The target is an RRM domain-containing protein from Leptospira, and the sequence here may be just one domain of it. The site lay mainly on two helical stretches and an adjoining loop, and the binder was a 116-residue nanobody.

Target sequence: MFKEGEYLFATQEGVTEEELRTLFGEYEIIKLSPLIVRDRSFLLVVKNDPGLAAMENKVSAFGRIRYIERNQILQKYKTKP

Starting nanobody: QVQLQESGGGLVQAGGSLRLSCAASGNISSNDVMGWYRQAPGKEREFVAGIIPTLTTYADSVKGRFTISRDNAKNTVYLQMNSLKPEDTAVYYCAAFVNSDGTLYWGQGTQVTVSS

The predicted pose of the binder on its target:
């Protein structure tokens, strides 16, 4: 189960916020924030989601993204003892 | 549908220069992402350089030596390769991501060989 319009991605070294905002800006960025600084991973939320296949193809053309995947709804908050 | 045609590859001595071109035809716009990858024998294809409207990016191994540029009127992207090293020897592929259909297109590749 995935959150609509939400992606997790990580960059190679030296990728700037300006580059990321240009790369994903066409989809109307709602949120772009670091998740794990050491891993250079980010949460991306967009209003006009092109879908995972198109997103994967776009980041492949840019070449500075190590991975991109849809943000999953995790169940850990529902199972707290 | 988009077609990509690379040209400009060849044999060059280390320290020399080459300029690659990639002409795109079909339904491509100035807002589409274009770039260059390369593949040496026995290795995986690796990113070299990319261009999105007004911004460029490079693999660390080519920064300062390679320059990507784009002529939007001709739908052509260029890779100026200076200070070439034997490890730059590879087939260089042009790639384009077309926003309107979400598809990543590849060219046929052009061979670059750098002799020591």

All structures were modelled, and the call on whether a change strengthened, weakened or preserved binding came from computation, not measurement. Numbering is sequential along each chain rather than by an antibody scheme. Each design was built on, and compared with, the best one so far, which I call the parent sequence.

The first design was F97N, in CDR3, where the phenylalanine rested against the target's A54, N57 and K58. Against the parent sequence, it likely lost on binding. The complex could not be modelled reliably, but a small polar amide is plausibly a poor substitute for a broad, nonpolar ring.

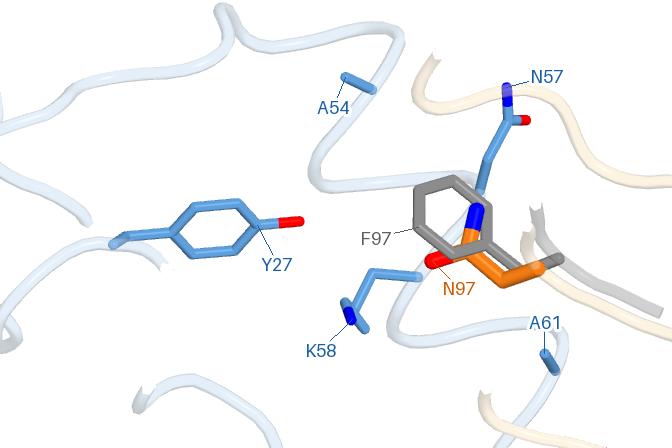
F97N beside target Y27, A54, N57, K58 and A61, with the old side chain gray, the new one orange and target residues blue. Dashes in these pictures mark polar contacts in a single prediction; the description keeps to bonds found in a majority of the models.

Next came G35S in CDR1, at a glycine with no consistent target contact. This version was predicted to bind more tightly and became the parent sequence. The serine hydrogen-bonded to the backbone of target A61, so a small hydroxyl probably supplied an anchor without crowding its neighbours.

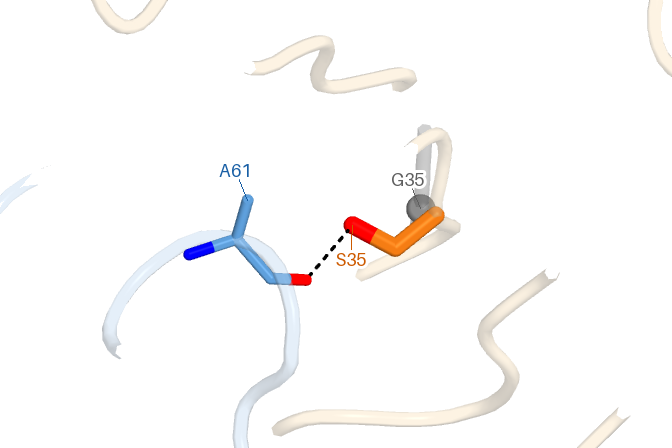
G35S with target A61.

V33W replaced a CDR1 valine that lay against target K58 and A61. Predicted binding went down. The tryptophan contacted target F62 instead, while binder I52 lost F62 and binder L55 traded target E18 for T22. The bulky indole seems to have rearranged a patch that valine already fitted.

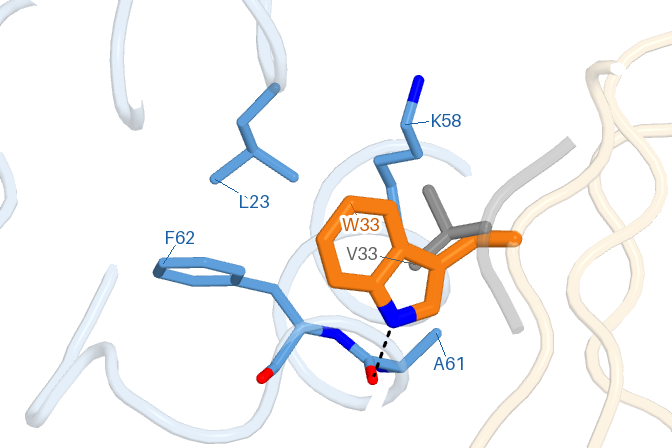
V33W among target L23, K58, A61 and F62.

P53L changed a CDR2 proline that only grazed target T22. With it introduced, the computed affinity rose, and the replacement was kept. The leucine also just brushed T22, so direct contact hardly explains the gain. Elsewhere, binder N31 took over from N99 in hydrogen-bonding to target E26, L55 moved from target E18 to T22, and I52 left target F62. Removing the proline may have let the loop settle differently.

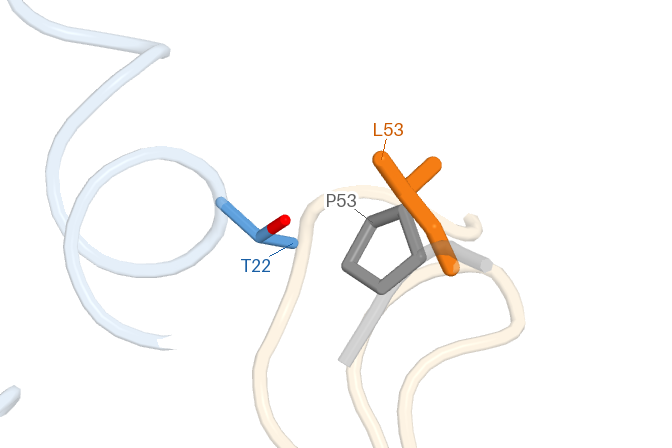
P53L next to target T22.

T54D and N99E came together. Binder T54 had no steady partner, whereas N99, in CDR3, touched target E26 and hydrogen-bonded to Y27 and K58. The predicted verdict was stabilizing for binding, and both were carried forward. D54 still had no steady contact, and binder I52 lost target T22. E99 lay against E26 and Y27, kept the hydrogen bond to Y27 and formed a salt bridge with K58. That charge pair is the tempting explanation, but neither replacement was tried alone.

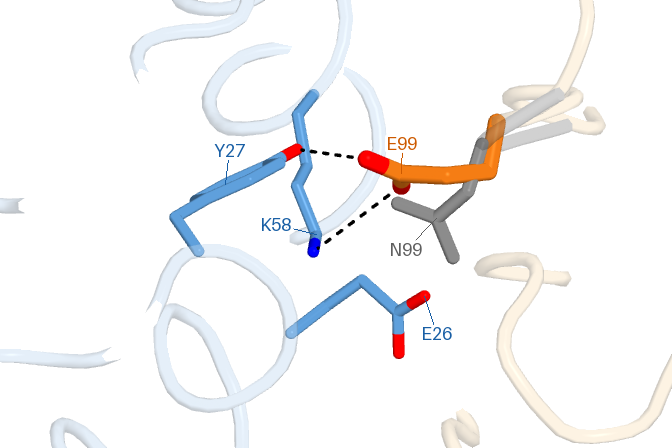
N99E with target E26, Y27 and K58.

Another design combined L53E and L104Y. Binder L53 by now sat against target T22, and L104, in CDR3, against N57 and A61. Predicted recognition of the target was much poorer than in the parent sequence, and no trustworthy binding arrangement emerged. Either the new charge or the larger polar ring could have disrupted a leucine contact.

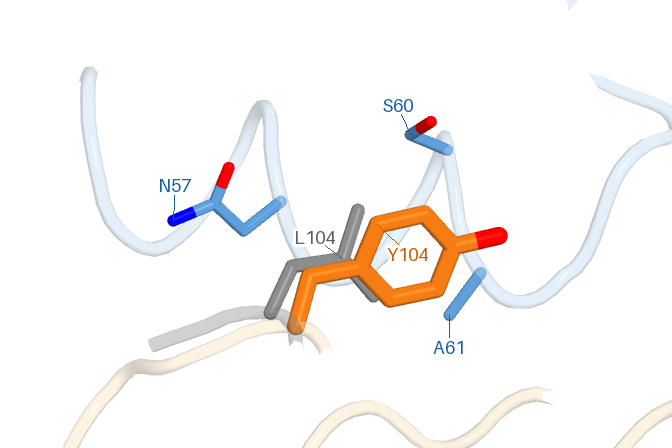
L104Y near target N57, S60 and A61.

F97L with L104V shrank two CDR3 side chains, the first covering target A54, N57 and K58 and the second N57 and A61. This pair likely lost to the parent sequence on binding by a wide margin. The docking was too uncertain to read contacts from. Both residues stayed hydrophobic, which suggests that size and shape mattered in at least one of these places.

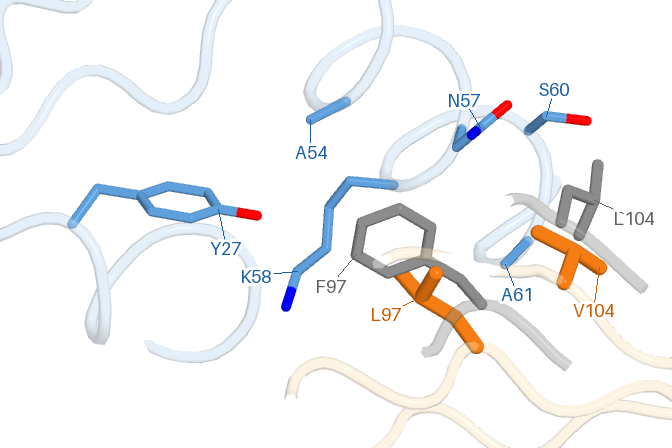
F97L and L104V with target Y27, A54, N57, K58, S60 and A61.

L104M alone replaced the leucine touching target N57 and A61. The variant was expected to bind more loosely. Methionine kept both contacts and reached target S60 as well, so the contacts do not account for the loss. Perhaps a flexible, unbranched chain fitted less snugly than leucine.

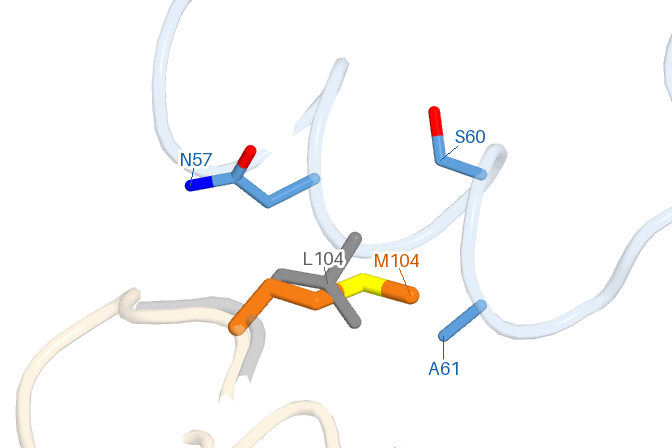
L104M against target N57, S60 and A61.

F97S revisited the ring on target A54, N57 and K58. Modelled binding dropped. The serine hydrogen-bonded to the backbone of N57 and K58, binder N31 leaned on target E26, and binder E99 came close to that same acid. As with asparagine, polar groups apparently could not make up for the lost nonpolar surface.

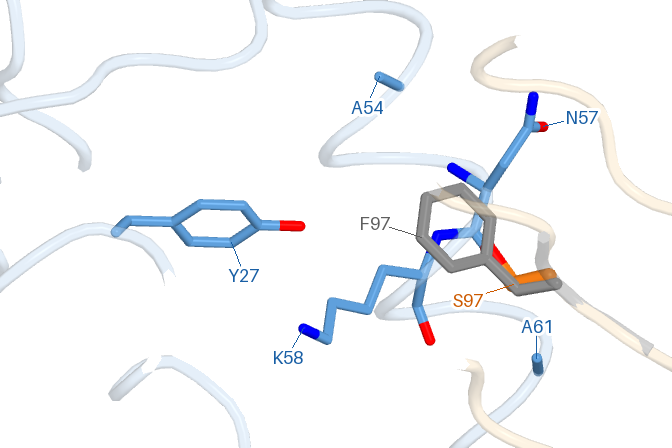
F97S with target Y27, A54, N57, K58 and A61.

V33D and I52Y altered the binder valine on target K58 and A61 and the CDR2 isoleucine on target L23. With these introduced, predicted affinity fell sharply, and the nanobody could not be placed with confidence. Burying a carboxylate is costly, even near a lysine, and tyrosine may have been too large, but the two effects cannot be separated.

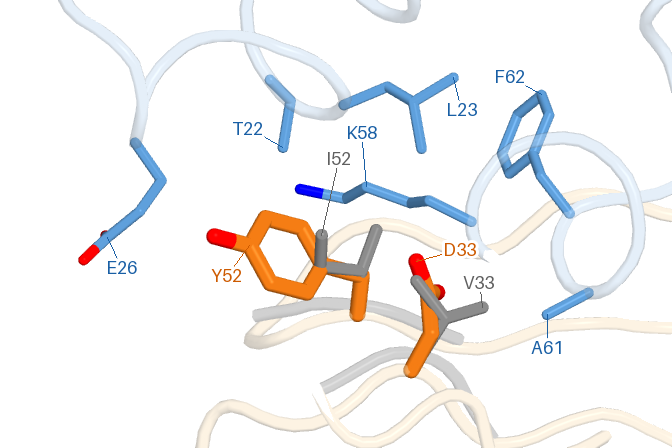
V33D and I52Y laid onto the earlier design's pose, with target T22, L23, E26, K58, A61 and F62.

L104F put a ring in place of the leucine on target N57 and A61. The computed verdict was strongly destabilizing for binding. Like methionine, phenylalanine retained both contacts and added target S60, and binder E99 also pressed against target K58. Touching more of the target evidently did not help, and I would infer that this spot suited leucine's particular shape.

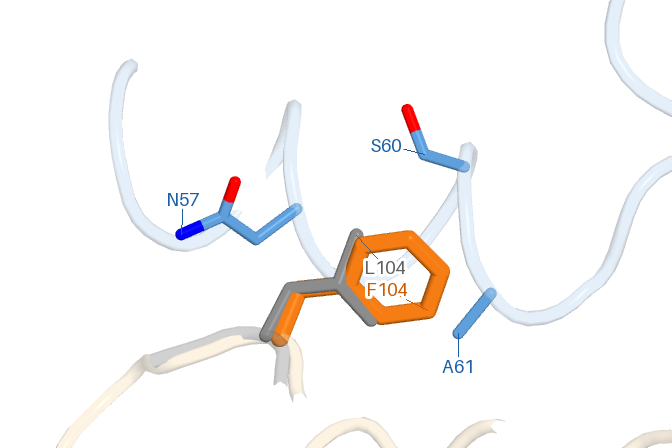
L104F against target N57, S60 and A61.

N31P changed a CDR1 asparagine that made only glancing contact with target E26. Recognition was predicted to be poorer than in the parent sequence. The proline had no consistent partner, binder I52 picked up target T22 and F62, and binder D32 ended up near target E26. Proline may have reshaped the loop and pushed those two negative charges together.

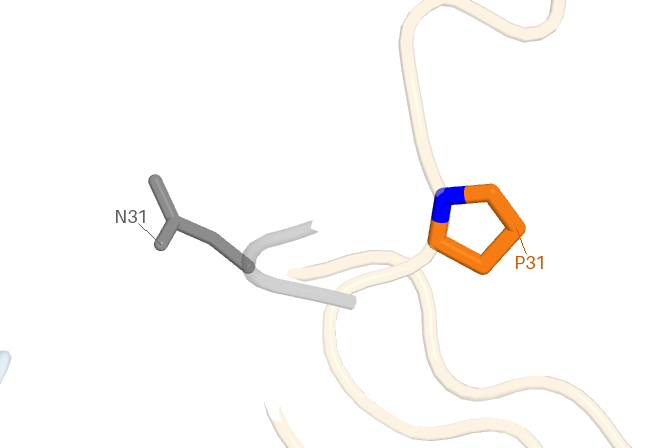
N31P, with the old binder laid onto the new pose and no target residue close enough to draw.

N31T was paired with G102D. Binder N31 skimmed target E26, and G102, in CDR3, made a backbone hydrogen bond to target N57. Against the parent sequence, the combination likely lost heavily on binding. Yet T31 touched and hydrogen-bonded to E26, D102 kept the backbone bond and met target A54, and binder T57 added contact with target R64. None of this explains the result, though glycine can adopt backbone angles that strain other residues.

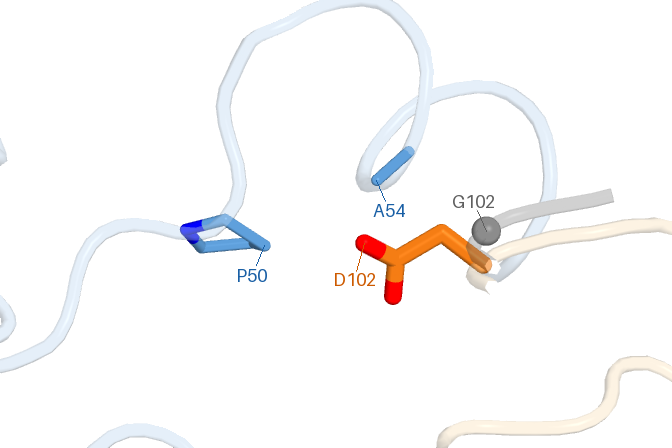
G102D near target P50 and A54.

E99R reversed the charge of the binder glutamate that touched target E26 and Y27, hydrogen-bonded to Y27 and paired with K58. It was predicted to bind far more loosely. The arginine lay against E26 and formed a salt bridge with it, but gave up Y27 and K58. Salt bridges were apparently not interchangeable here, and the arrangement with Y27 and K58 looked the more valuable.

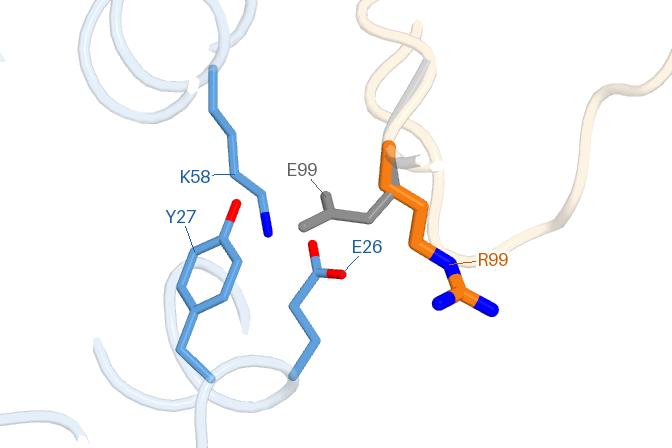
E99R with target E26, Y27 and K58.

T57D replaced a CDR2 threonine that rested on target F62 and hydrogen-bonded to R64. Expected binding went down. The aspartate contacted both and made a salt bridge with R64, and binder V33 gained target F62. However, D57 also sat near target E19, so repulsion and the cost of stripping water from a charge may have outweighed the new pairing.

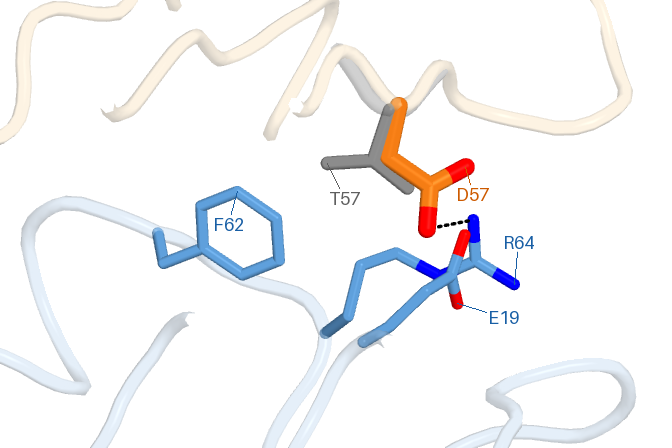
T57D among target E19, F62 and R64.

I52P came with T103V. Binder I52 lay on target L23, while T103, in CDR3, scarcely reached target N57. The computed affinity fell steeply. V103 remained just as peripheral, whereas P52 contacted target F62 instead of L23. Binder T57 gained contact with target R64, but binder Y58 lost its backbone hydrogen bond to it, and binder E99 drew near target E26. Distortion of CDR2 by proline is my guess, although it was not tested alone.

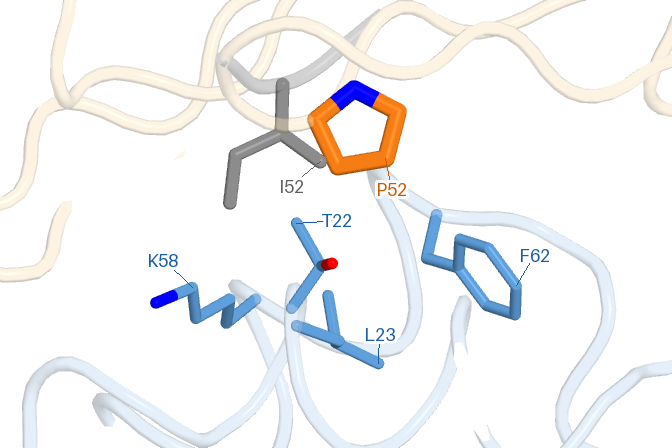
I52P with target T22, L23, K58 and F62.

T57S and G102R changed the binder threonine engaging target F62 and R64 and the glycine whose backbone bonded to target N57. The predicted verdict was destabilizing for binding. S57 kept its predecessor's contacts and added a hydrogen bond to target E19. R102 kept the backbone bond and reached target P50 and A54. The contacts offer no explanation, though losing either threonine's methyl group or glycine's flexibility could have mattered.

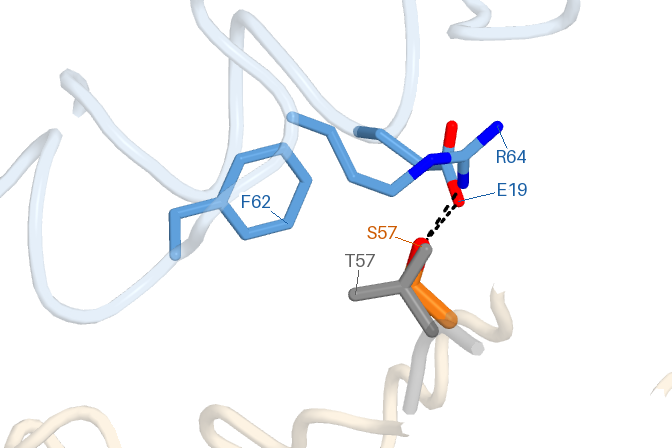
T57S with target E19, F62 and R64.

The best design overall carried G35S, P53L, T54D and N99E. It was predicted to bind far better than the starting nanobody, with a confidently modelled interface.

Final nanobody: QVQLQESGGGLVQAGGSLRLSCAASGNISSNDVMSWYRQAPGKEREFVAGIILDLTTYADSVKGRFTISRDNAKNTVYLQMNSLKPEDTAVYYCAAFVESDGTLYWGQGTQVTVSS

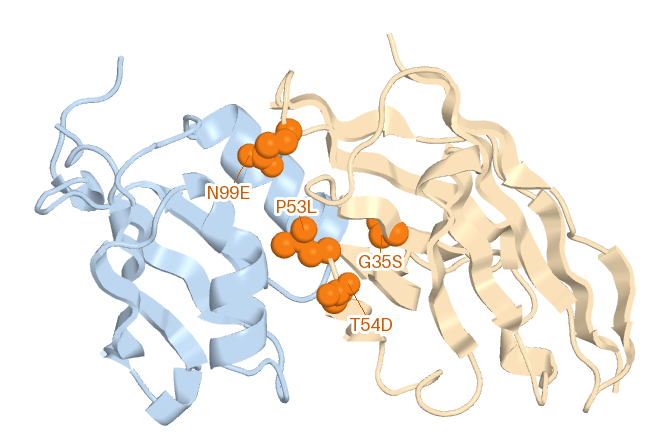
The whole final complex, with the target pale blue, the binder pale orange and the side chains that differ from the start as orange spheres.

For this target, the predictions favored closely fitted nonpolar side chains supported by a few well-placed polar bonds. Binder F97 and L104 covered the target helix from A54 to A61, and V33 sat on K58 and A61. Binder I52, L53 and L55 covered target E19, T22, L23 and F62, with framework F47 over F62, G63 and R64. Among the polar positions, the models favored a serine at binder 35 bonding to the backbone of target A61, a glutamate at 99 meeting target Y27 and K58, and a neutral threonine at 57 beside target R64. The final model also retained hydrogen bonds from binder Y37 to the target's S60 backbone, and from the backbones of binder Y58 and G102 to target R64 and N57, respectively.

The predictions argued against small polar residues at binder 97, tryptophan at 33, methionine or phenylalanine at 104, proline at 31, arginine at 99 and aspartate at 57. Replacing binder I52 or G102 also looked risky, though both were only changed in pairs. Above all, they favored preserving shape and fit over simply adding contacts or salt bridges.